# Side-chain chemistry at a nanobody interface with SigJ

A helical surface that mixes charged and greasy side chains poses a double problem: a binder must cover the hydrocarbon while replacing the water it strips from the charges. The site considered here, on the Streptomyces ECF RNA polymerase sigma factor SigJ, set carboxylates, arginines and a glutamine beside leucine and aromatic rings.

Target sequence: MSKVEEFEELRPLLFSIAYRILGSVGEAEDAVQETWLRFDTSATRPVSAKGFLSATVTRIAIDVLRSARVRREKYVGPCCPSRS

Starting nanobody: QVQLVESGGGLVQAGGSLRLSCAASGYISSIFAMGWYRQAPGKERELVAGIVIKNGNAYYADSVKGRFTISRDNAKNTVYLQMNSLKPEDTAVYYCAAKVRRPLLFSYWGQGTQVTVSS

Structure prediction before any mutation:
């Protein structure tokens, strides 16, 4: 199984991990794609792609969350998204 | 459509330095990351360095860590690869690539620039 095929099989799992942390489809998709970039630069890693990719996407998503906290805005309740 | 224009390749002695540039134009809002791949004769193309456009996170192949540095000028949609302490093993055609958000795992490619490191 190629590296690309292996990643594609895991992509739904990676997305669900990132989305649970971030709550945003776009940010989760970006985190998954950055995870691929990290995986792509690695030497051949046949041992545990699932473990590596899951840990990687988690770290990336947490970093994104910390960056978003800089604005210090609190979102509470079911509020319609503001358009800007 | 994204267009990539590379510059900076050439011939250099071992231990020397080169700086590659890659300017992106066209539908640049589709670009998630940019970087360089290289391909030596008889070898598979390998990712050397990549940088995520939005956050600036950079990733490197182990073979170039500590010697190569990728950076981005967001205002100019240009990425740079500073290559220091060059070795004959770095000889290859270097391709700029732009990874798009959709579809996943798709890239636009530059035409490539030859880097030759003589001993």
């Amino acid at each position: 199984m190629s590296k690309v095929e292996e990643f594609e099989e895991l992509r739904p799992l990676l997305f669900s991990i990132a989305y649970r942390i971030l709550g945003s489809v776009g940010e989760a998709e970006d985190a998954v794609q950055e995870t691929w970039l990290r995986f792509d630069t690695s030497a051949t890693r046949p041992v545990s792609a699932k473990g590596f990719l899951s840990a990687t996407v988690t770290r990336i998503a947490i970093d994104v969350l910390r960056s978003a906290r800089v604005r210090r805005e609190k979102y509470v309740g079911p509020c319609c998204p503001s358009r800007s | 459509q994204v267009q990539l224009v590379e510059s900076g390749g050439g011939l250099v002695q071992a231990g020397g330095s080169l700086r590659l540039s890659c300017a992106a134009s066209g539908y640049i809002s589709s670009i998630f990351a940019m970087g360089w791949y290289r391909q030596a004769p008889g070898k598979e193309r390998e990712l050397v360095a990549g940088i995520v456009i939005k956050n600036g996170n950079a990733y490197y192949a182990d073979s170039v860590k500590g010697r190569f540095t990728i950076s981005r000028d967001n205002a100019k949609n240009t990425v740079y690869l500073q290559m220091n302490s060059l070795k004959p093993e770095d000889t290859a055609v270097y391709y700029c690539a732009a990874k798009v958000r959709r579809p996943l795992l798709f890239s636009y490619w530059g035409q490539g620039t030859q880097v030759t490191v003589s001993s």

All structures and binding outcomes below were computed, and none was measured. Residues are numbered sequentially along each chain, not by an antibody scheme. Each variant was made from the incumbent, the best design up to that point, and all substitutions were in the binder.

## p.Ile28Thr, p.Phe32Tyr and p.Asn57Lys

With these substitutions, the binder's predicted hold loosened greatly. In the incumbent, Phe32 of CDR1 lay against target Asp30, Gln33 and Glu34, Asn57 of CDR2 hydrogen-bonded to that glutamate, and Ile28 had no stable contact. The variant could not be placed reliably, and no single change could be blamed.

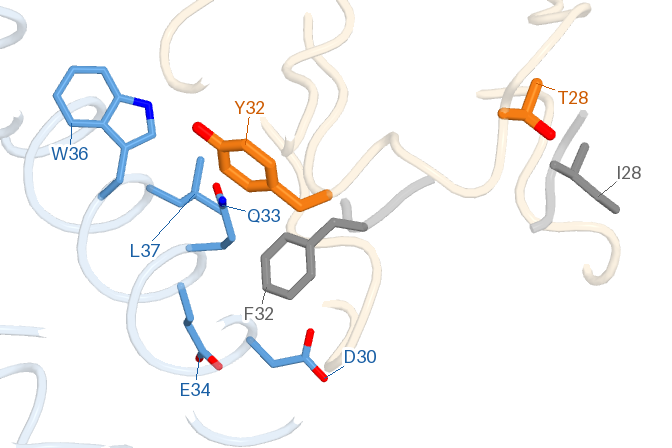
The substitutions p.Phe32Tyr and p.Ile28Thr, with old side chains gray, new ones orange, and target Asp30, Gln33, Glu34, Trp36 and Leu37 blue. Throughout, dashed lines are the polar contacts of just the one model drawn; a bond that most other predictions lack is treated as absent in the text.

## p.Asn55Gln, p.Tyr59Ser and p.Lys99Arg

Between this variant and the incumbent, the better predicted binder was the incumbent, by far. Binder Asn55 and Tyr59 had hydrogen-bonded to target Glu34, while binder Tyr59 and Lys99 rested on target Leu37. No dependable complex emerged, though losing the tyrosine ring plausibly contributed.

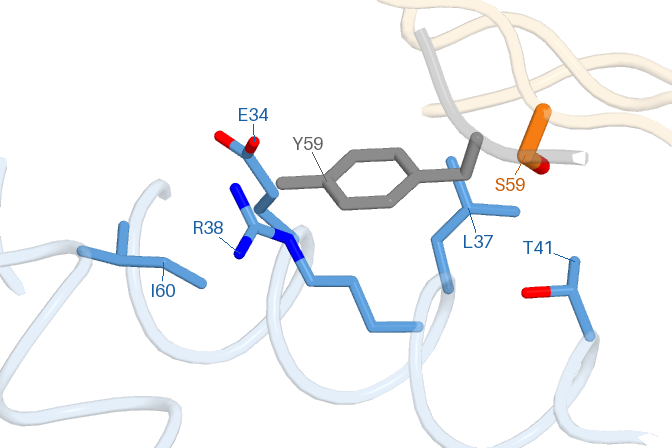
The p.Tyr59Ser site with target Glu34, Leu37, Arg38 and Thr41.

## p.Phe32Val

Carrying p.Phe32Val, the binder was predicted to bind worse than the incumbent. Where the ring had spanned target Asp30, Gln33 and Glu34, valine only grazed the glutamine, and CDR3 contacts also shifted. The smaller side chain was probably too short to cover this stretch of helix.

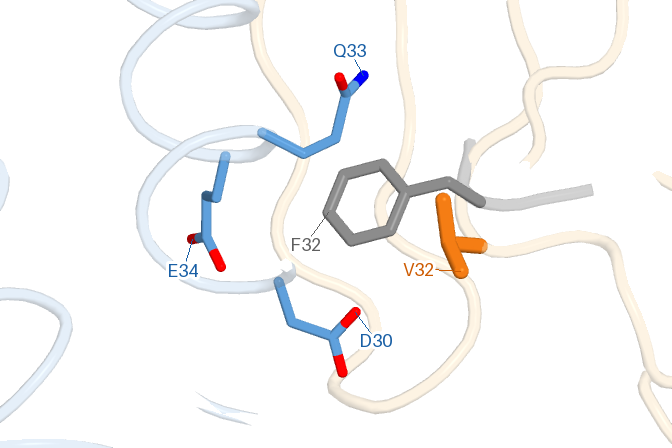
The p.Phe32Val site with target Asp30, Gln33 and Glu34.

## p.Phe32Tyr and p.Arg101Tyr

With this pair, the modelled hold weakened sharply. It added a hydroxyl to the CDR1 ring and removed the CDR3 charge that had paired with target Asp30. Either could have mattered, and there was no trustworthy structure to consult.

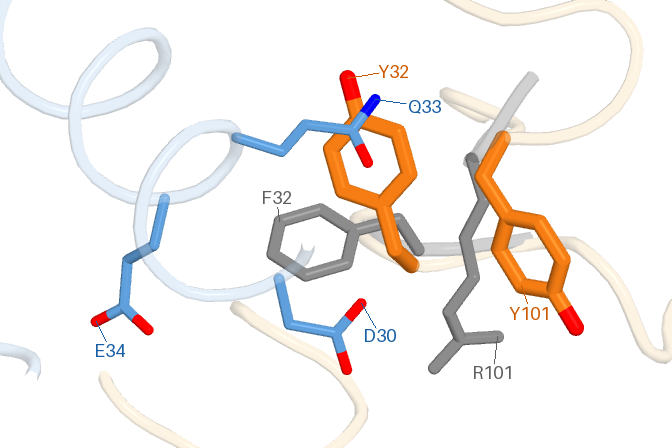
The p.Phe32Tyr and p.Arg101Tyr variant laid onto the incumbent's pose, with target Asp30, Gln33 and Glu34.

## p.Lys54His

Of the incumbent and the p.Lys54His variant, neither was the better predicted binder. Lys54 in CDR2 had no lasting partner, whereas histidine leaned on target Asp30. The added contact brought no evident benefit, and lysine stayed.

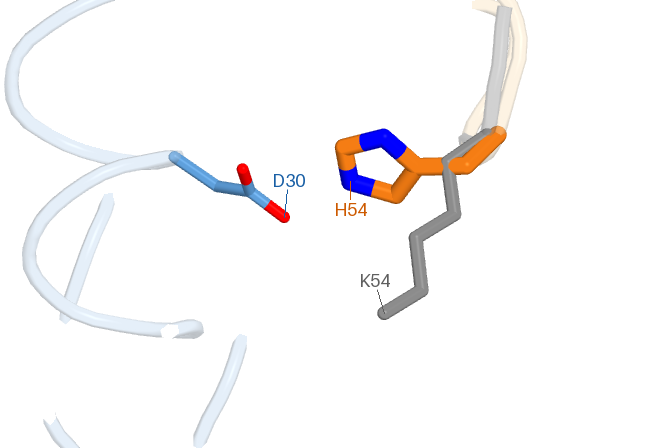
The p.Lys54His site with target Asp30.

## p.Asn55Gly

Carrying p.Asn55Gly, the binder was computed to bind far worse. The CDR2 amide's hydrogen bond to target Glu34 vanished, and a new contact between binder Leu105 and target Phe7 did not compensate. A partly covered carboxylate probably needed that donor, although glycine may also have made the loop too flexible.

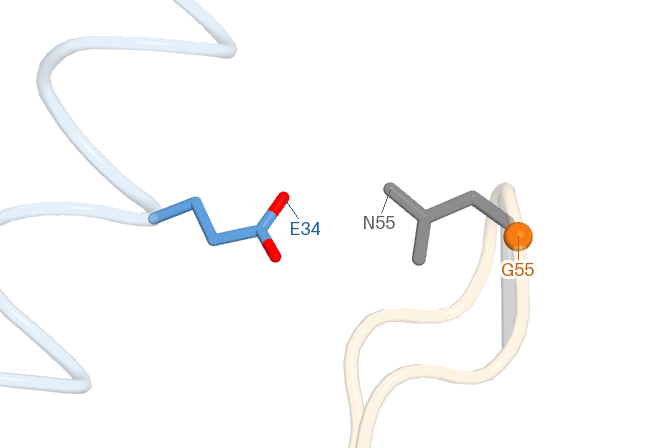
The p.Asn55Gly site with target Glu34.

## p.Ile51Phe and p.Leu105Phe

With both phenylalanines, the predicted hold was essentially unchanged. Binder position 51 still only brushed target Leu37, and position 105 still lay against target Glu8 and Trp36. The larger rings found no new partners and were not kept.

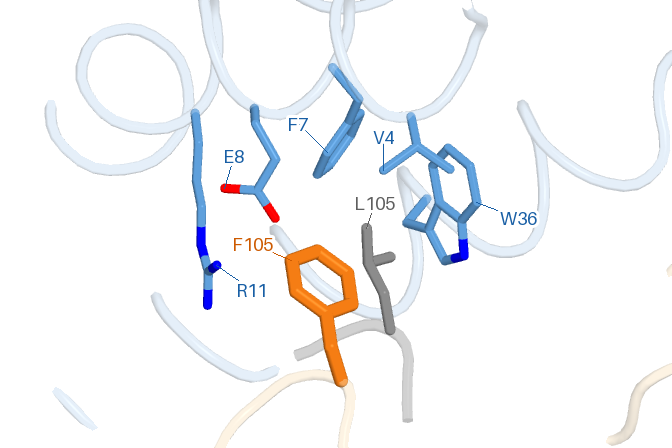
The p.Leu105Phe site with target Val4, Phe7, Glu8, Arg11 and Trp36.

## p.Leu105Val

Of the incumbent and the p.Leu105Val variant, the better predicted binder was the variant, which became the new incumbent. Valine gave up leucine's contacts with target Glu8 and Trp36, but its CDR3 neighbours rearranged. Binder Leu104 reached target Glu8, binder Lys99 left target Leu37 to hydrogen-bond with Gln33, and binder Arg102 traded a salt bridge with target Glu29 for a backbone bond to Arg11. Binder Val100 lost its backbone bond to target Gln33. The gain presumably came from reseating the loop.

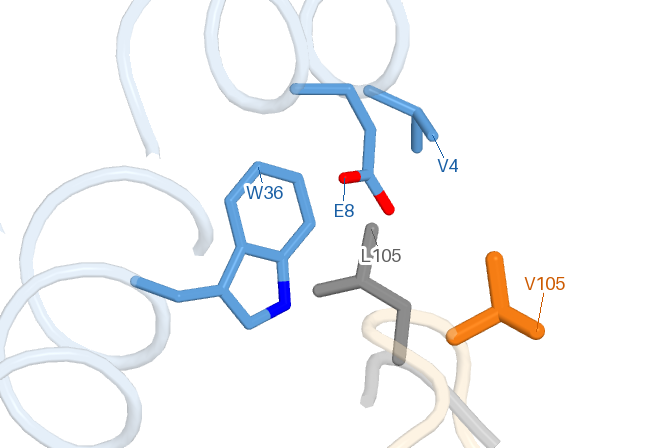
The p.Leu105Val site with target Val4, Glu8 and Trp36.

## p.Tyr59Lys, p.Arg102Thr and p.Phe106Asn

Carrying these three, the binder was expected to bind far worse than the incumbent. Binder Tyr59 and Phe106 had both covered target Leu37, and polar replacements may have suited that hydrocarbon poorly. No reliable arrangement was found, so the fate of the backbone bond from position 102 to target Arg11 was unknown.

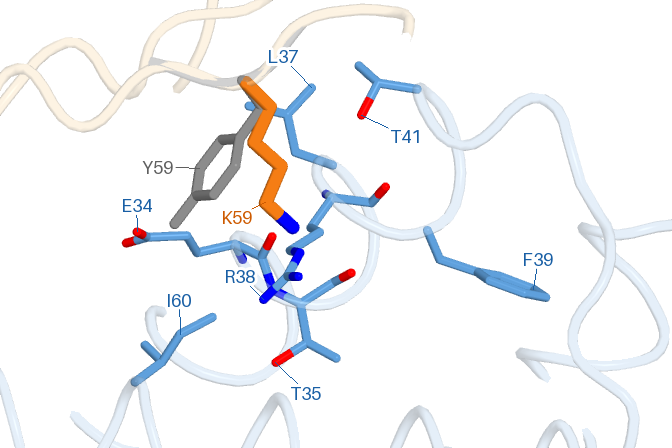
The p.Tyr59Lys site, with the variant laid onto the incumbent's pose near target Glu34, Leu37, Arg38 and Thr41.

## p.Lys99Leu and p.Arg102Gly

With this pair, the predicted hold tightened, and both were carried forward. Binder Leu99 stayed against target Gln33 without lysine's hydrogen bond. That glutamine instead bonded to the backbone of binder Val100, Gly102 and Pro103, while Gly102 kept the link to target Arg11. Main-chain groups thus seemed to serve the glutamine better than the lysine had, although this variant could not divide the credit.

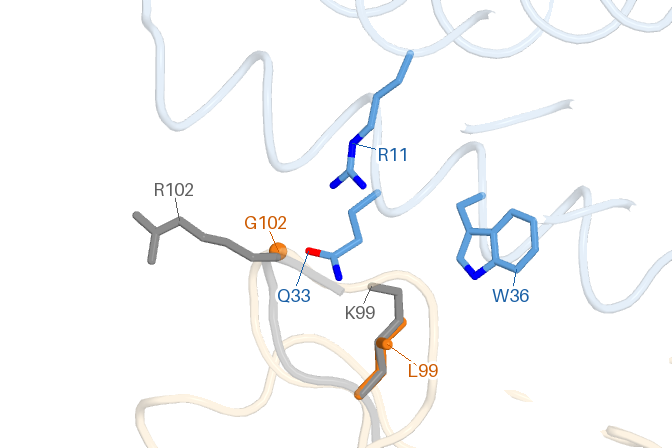
The p.Arg102Gly and p.Lys99Leu sites with target Arg11, Gln33 and Trp36.

## p.Arg101Lys, p.Pro103Gly and p.Phe106Trp

Between this variant and the incumbent, the better modelled binder was the variant, and all three substitutions were retained. Binder Trp106 still covered target Leu37 and added a hydrogen bond to Asp40, something an indole NH can offer and a phenyl ring cannot. Binder Gly103 preserved the backbone bond to target Gln33, from which binder Leu99 eased away. Position 101 lost its salt bridge to target Asp30, but binder Lys54 took over that pairing. The indole was a plausible contributor, though it was not tested alone.

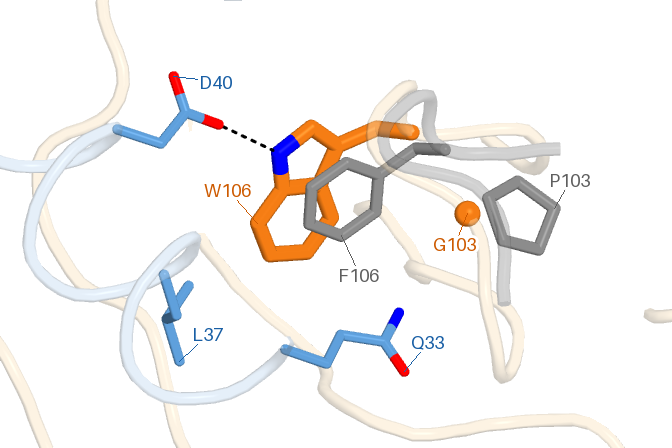
The p.Phe106Trp and p.Pro103Gly sites with target Gln33, Leu37 and Asp40.

## p.Val52Thr, p.Gly102Asp and p.Leu104Phe

Carrying this set, the binder was predicted to bind much worse. Binder Asp102 brought a negative charge close to target Glu29. In CDR2, Thr52 lost valine's contact with target Glu34, and Asn55 lost its hydrogen bond there. Binder Phe104 spread further, onto target Val4 and Arg11, but repulsion and the disturbed CDR2 may have outweighed any benefit.

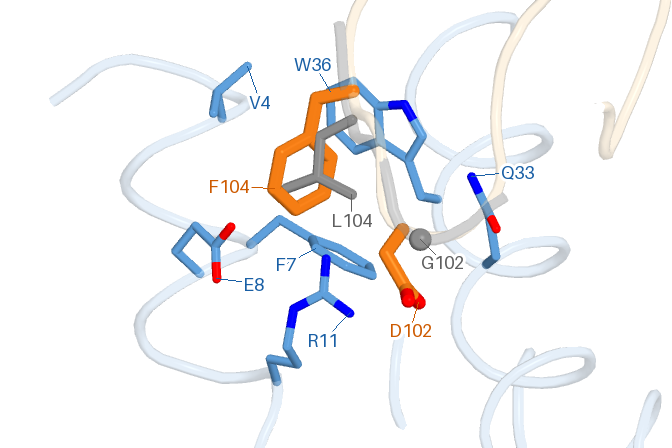
The p.Leu104Phe and p.Gly102Asp sites with target Val4, Phe7, Glu8, Arg11, Gln33 and Trp36.

## p.Leu99Lys

With lysine restored, the computed hold loosened. Leucine had only skimmed target Gln33 and Trp36, whereas lysine lay against that tryptophan and formed a salt bridge with target Asp40. The contacts did not explain the loss; perhaps dehydrating the charge cost more than the ion pair returned.

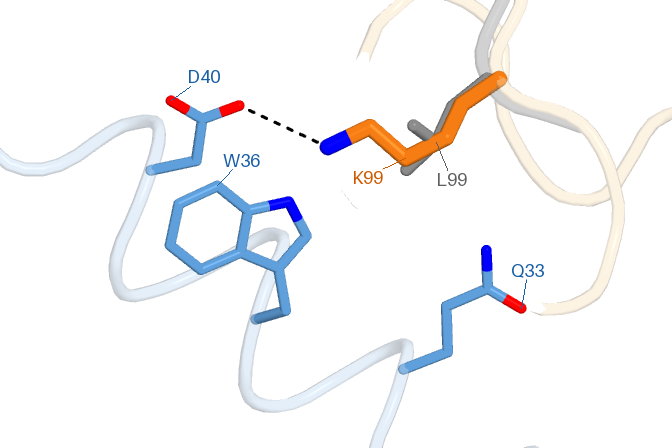
The p.Leu99Lys site with target Gln33, Trp36 and Asp40.

## p.Phe32Leu, p.Tyr59Asn and p.Gly102Arg

Of this variant and the incumbent, the incumbent was much the better predicted binder. Both aromatic rings that had touched target Glu34 were removed, along with the glycine that had bonded to target Arg11 and Gln33. Lost packing was a reasonable suspect, but the variant's placement was too uncertain to tell.

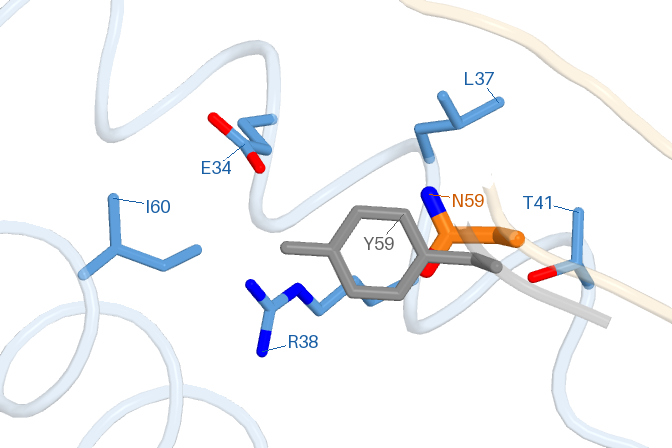
The p.Tyr59Asn site with target Glu34, Leu37, Arg38 and Thr41.

## p.Leu99Phe and p.Leu104Ala

Carrying these two, the binder was modelled as binding far worse. Binder Leu104 had nestled among target Phe7, Glu8 and Trp36, with a backbone bond to the last; alanine merely brushed target Glu8 and Arg11. Backbone bonds from binder Gly102 to target Arg11 and from binder Gly103 to target Gln33 also disappeared. New contacts, including fuller packing by binder Phe99, did not compensate, suggesting that Leu104 had anchored the loop.

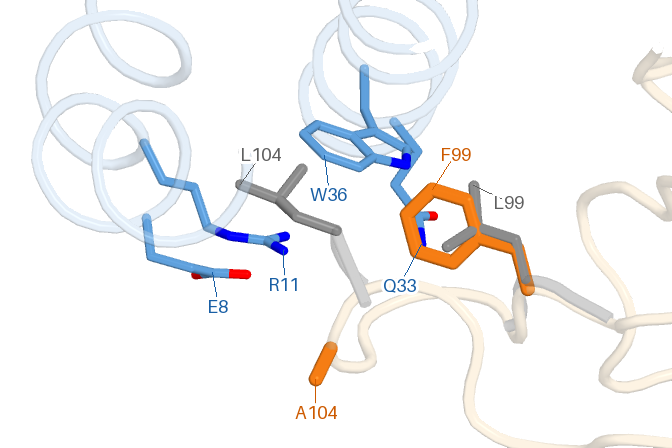
The p.Leu104Ala and p.Leu99Phe sites, with the old binder laid onto the new pose beside target Glu8, Arg11, Gln33 and Trp36.

## p.Phe32Gln and p.Val100Thr

With these substitutions, the predicted hold slackened. Binder Thr100 kept the backbone bond to target Gln33, but binder Gln32 touched only that glutamine, losing target Asp30 and Glu34. The resemblance to p.Phe32Val pointed toward the missing ring without excluding an effect of threonine.

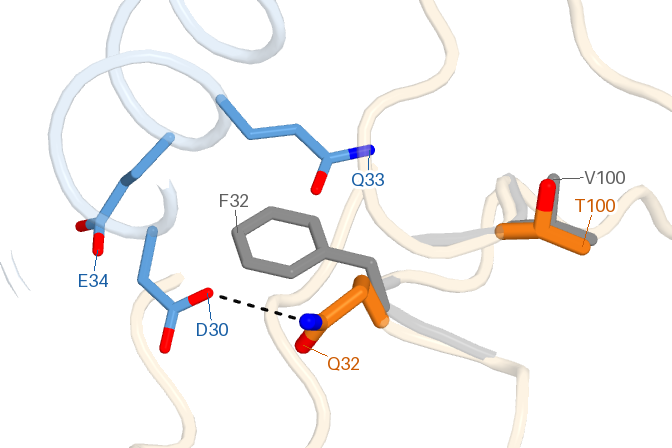
The p.Phe32Gln and p.Val100Thr sites with target Asp30, Gln33 and Glu34.

## p.Tyr59Phe, p.Val100Ile and p.Trp106Ser

Between this variant and the incumbent, the better predicted binder was the incumbent. Binder Phe59 kept tyrosine's packing but lacked the hydroxyl for target Glu34, and binder Ser106 reached neither target Leu37 nor Asp40. Binder Ile100 retained its backbone bond. Binder Phe32 and Leu99 picked up target Leu37, apparently too little to offset the lost indole and hydroxyl.

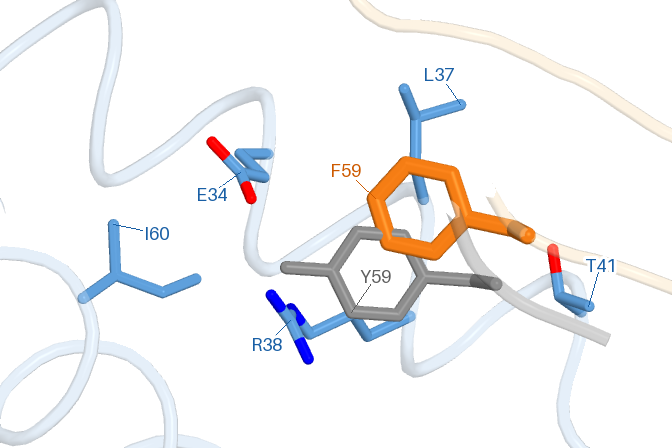
The p.Tyr59Phe site with target Glu34, Leu37, Arg38 and Thr41.

## p.Gly102Arg

Carrying p.Gly102Arg, the binder was expected to bind like the incumbent, and glycine stayed. Arginine preserved the backbone bonds to target Arg11 and Gln33, adding contact with Glu29 and a salt bridge to Asp30 without evident gain. Those backbone bonds therefore did not require glycine in this setting.

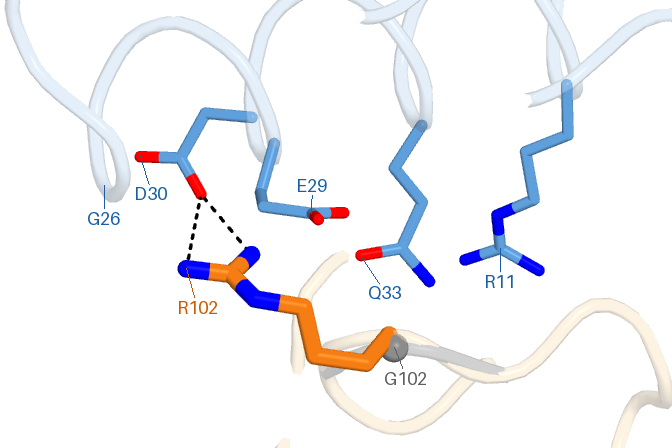
The p.Gly102Arg site with target Arg11, Glu29, Asp30 and Gln33.

## The resulting design

The best design combined p.Lys99Leu, p.Arg101Lys, p.Arg102Gly, p.Pro103Gly, p.Leu105Val and p.Phe106Trp, all in CDR3. It was predicted to bind far better than the start, through a confidently modelled interface.

Final sequence: QVQLVESGGGLVQAGGSLRLSCAASGYISSIFAMGWYRQAPGKERELVAGIVIKNGNAYYADSVKGRFTISRDNAKNTVYLQMNSLKPEDTAVYYCAALVKGGLVWSYWGQGTQVTVSS

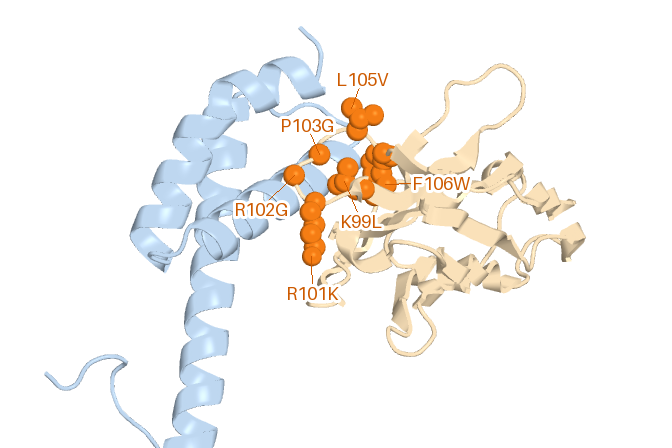
The whole final complex, with the target pale blue, the binder pale orange and side chains differing from the start as orange spheres.

## What this target wanted from a binder

The predictions favored aromatic cover along the helix running from target Asp30 to Thr41: phenylalanine at binder position 32, and rings that also donate hydrogen bonds at 59 and 106. Target Glu34 was best served by binder Asn55, Asn57 and Tyr59, with Val52 alongside. Binder Lys54 paired with target Asp30, and framework Leu47 rested on target Asp40 and Thr41.

In CDR3, the predictions favored backbone bonds to target Gln33 and Arg11, leucine at binder position 104 against target Phe7, Glu8 and Trp36, valine over leucine at 105, and leucine over lysine at 99. They disfavored shrinking binder Phe32 or removing the Asn55 amide and, on evidence from combined substitutions only, an acid at 102 or small side chains at 59, 104 and 106. An extra salt bridge alone was no assurance of better predicted binding.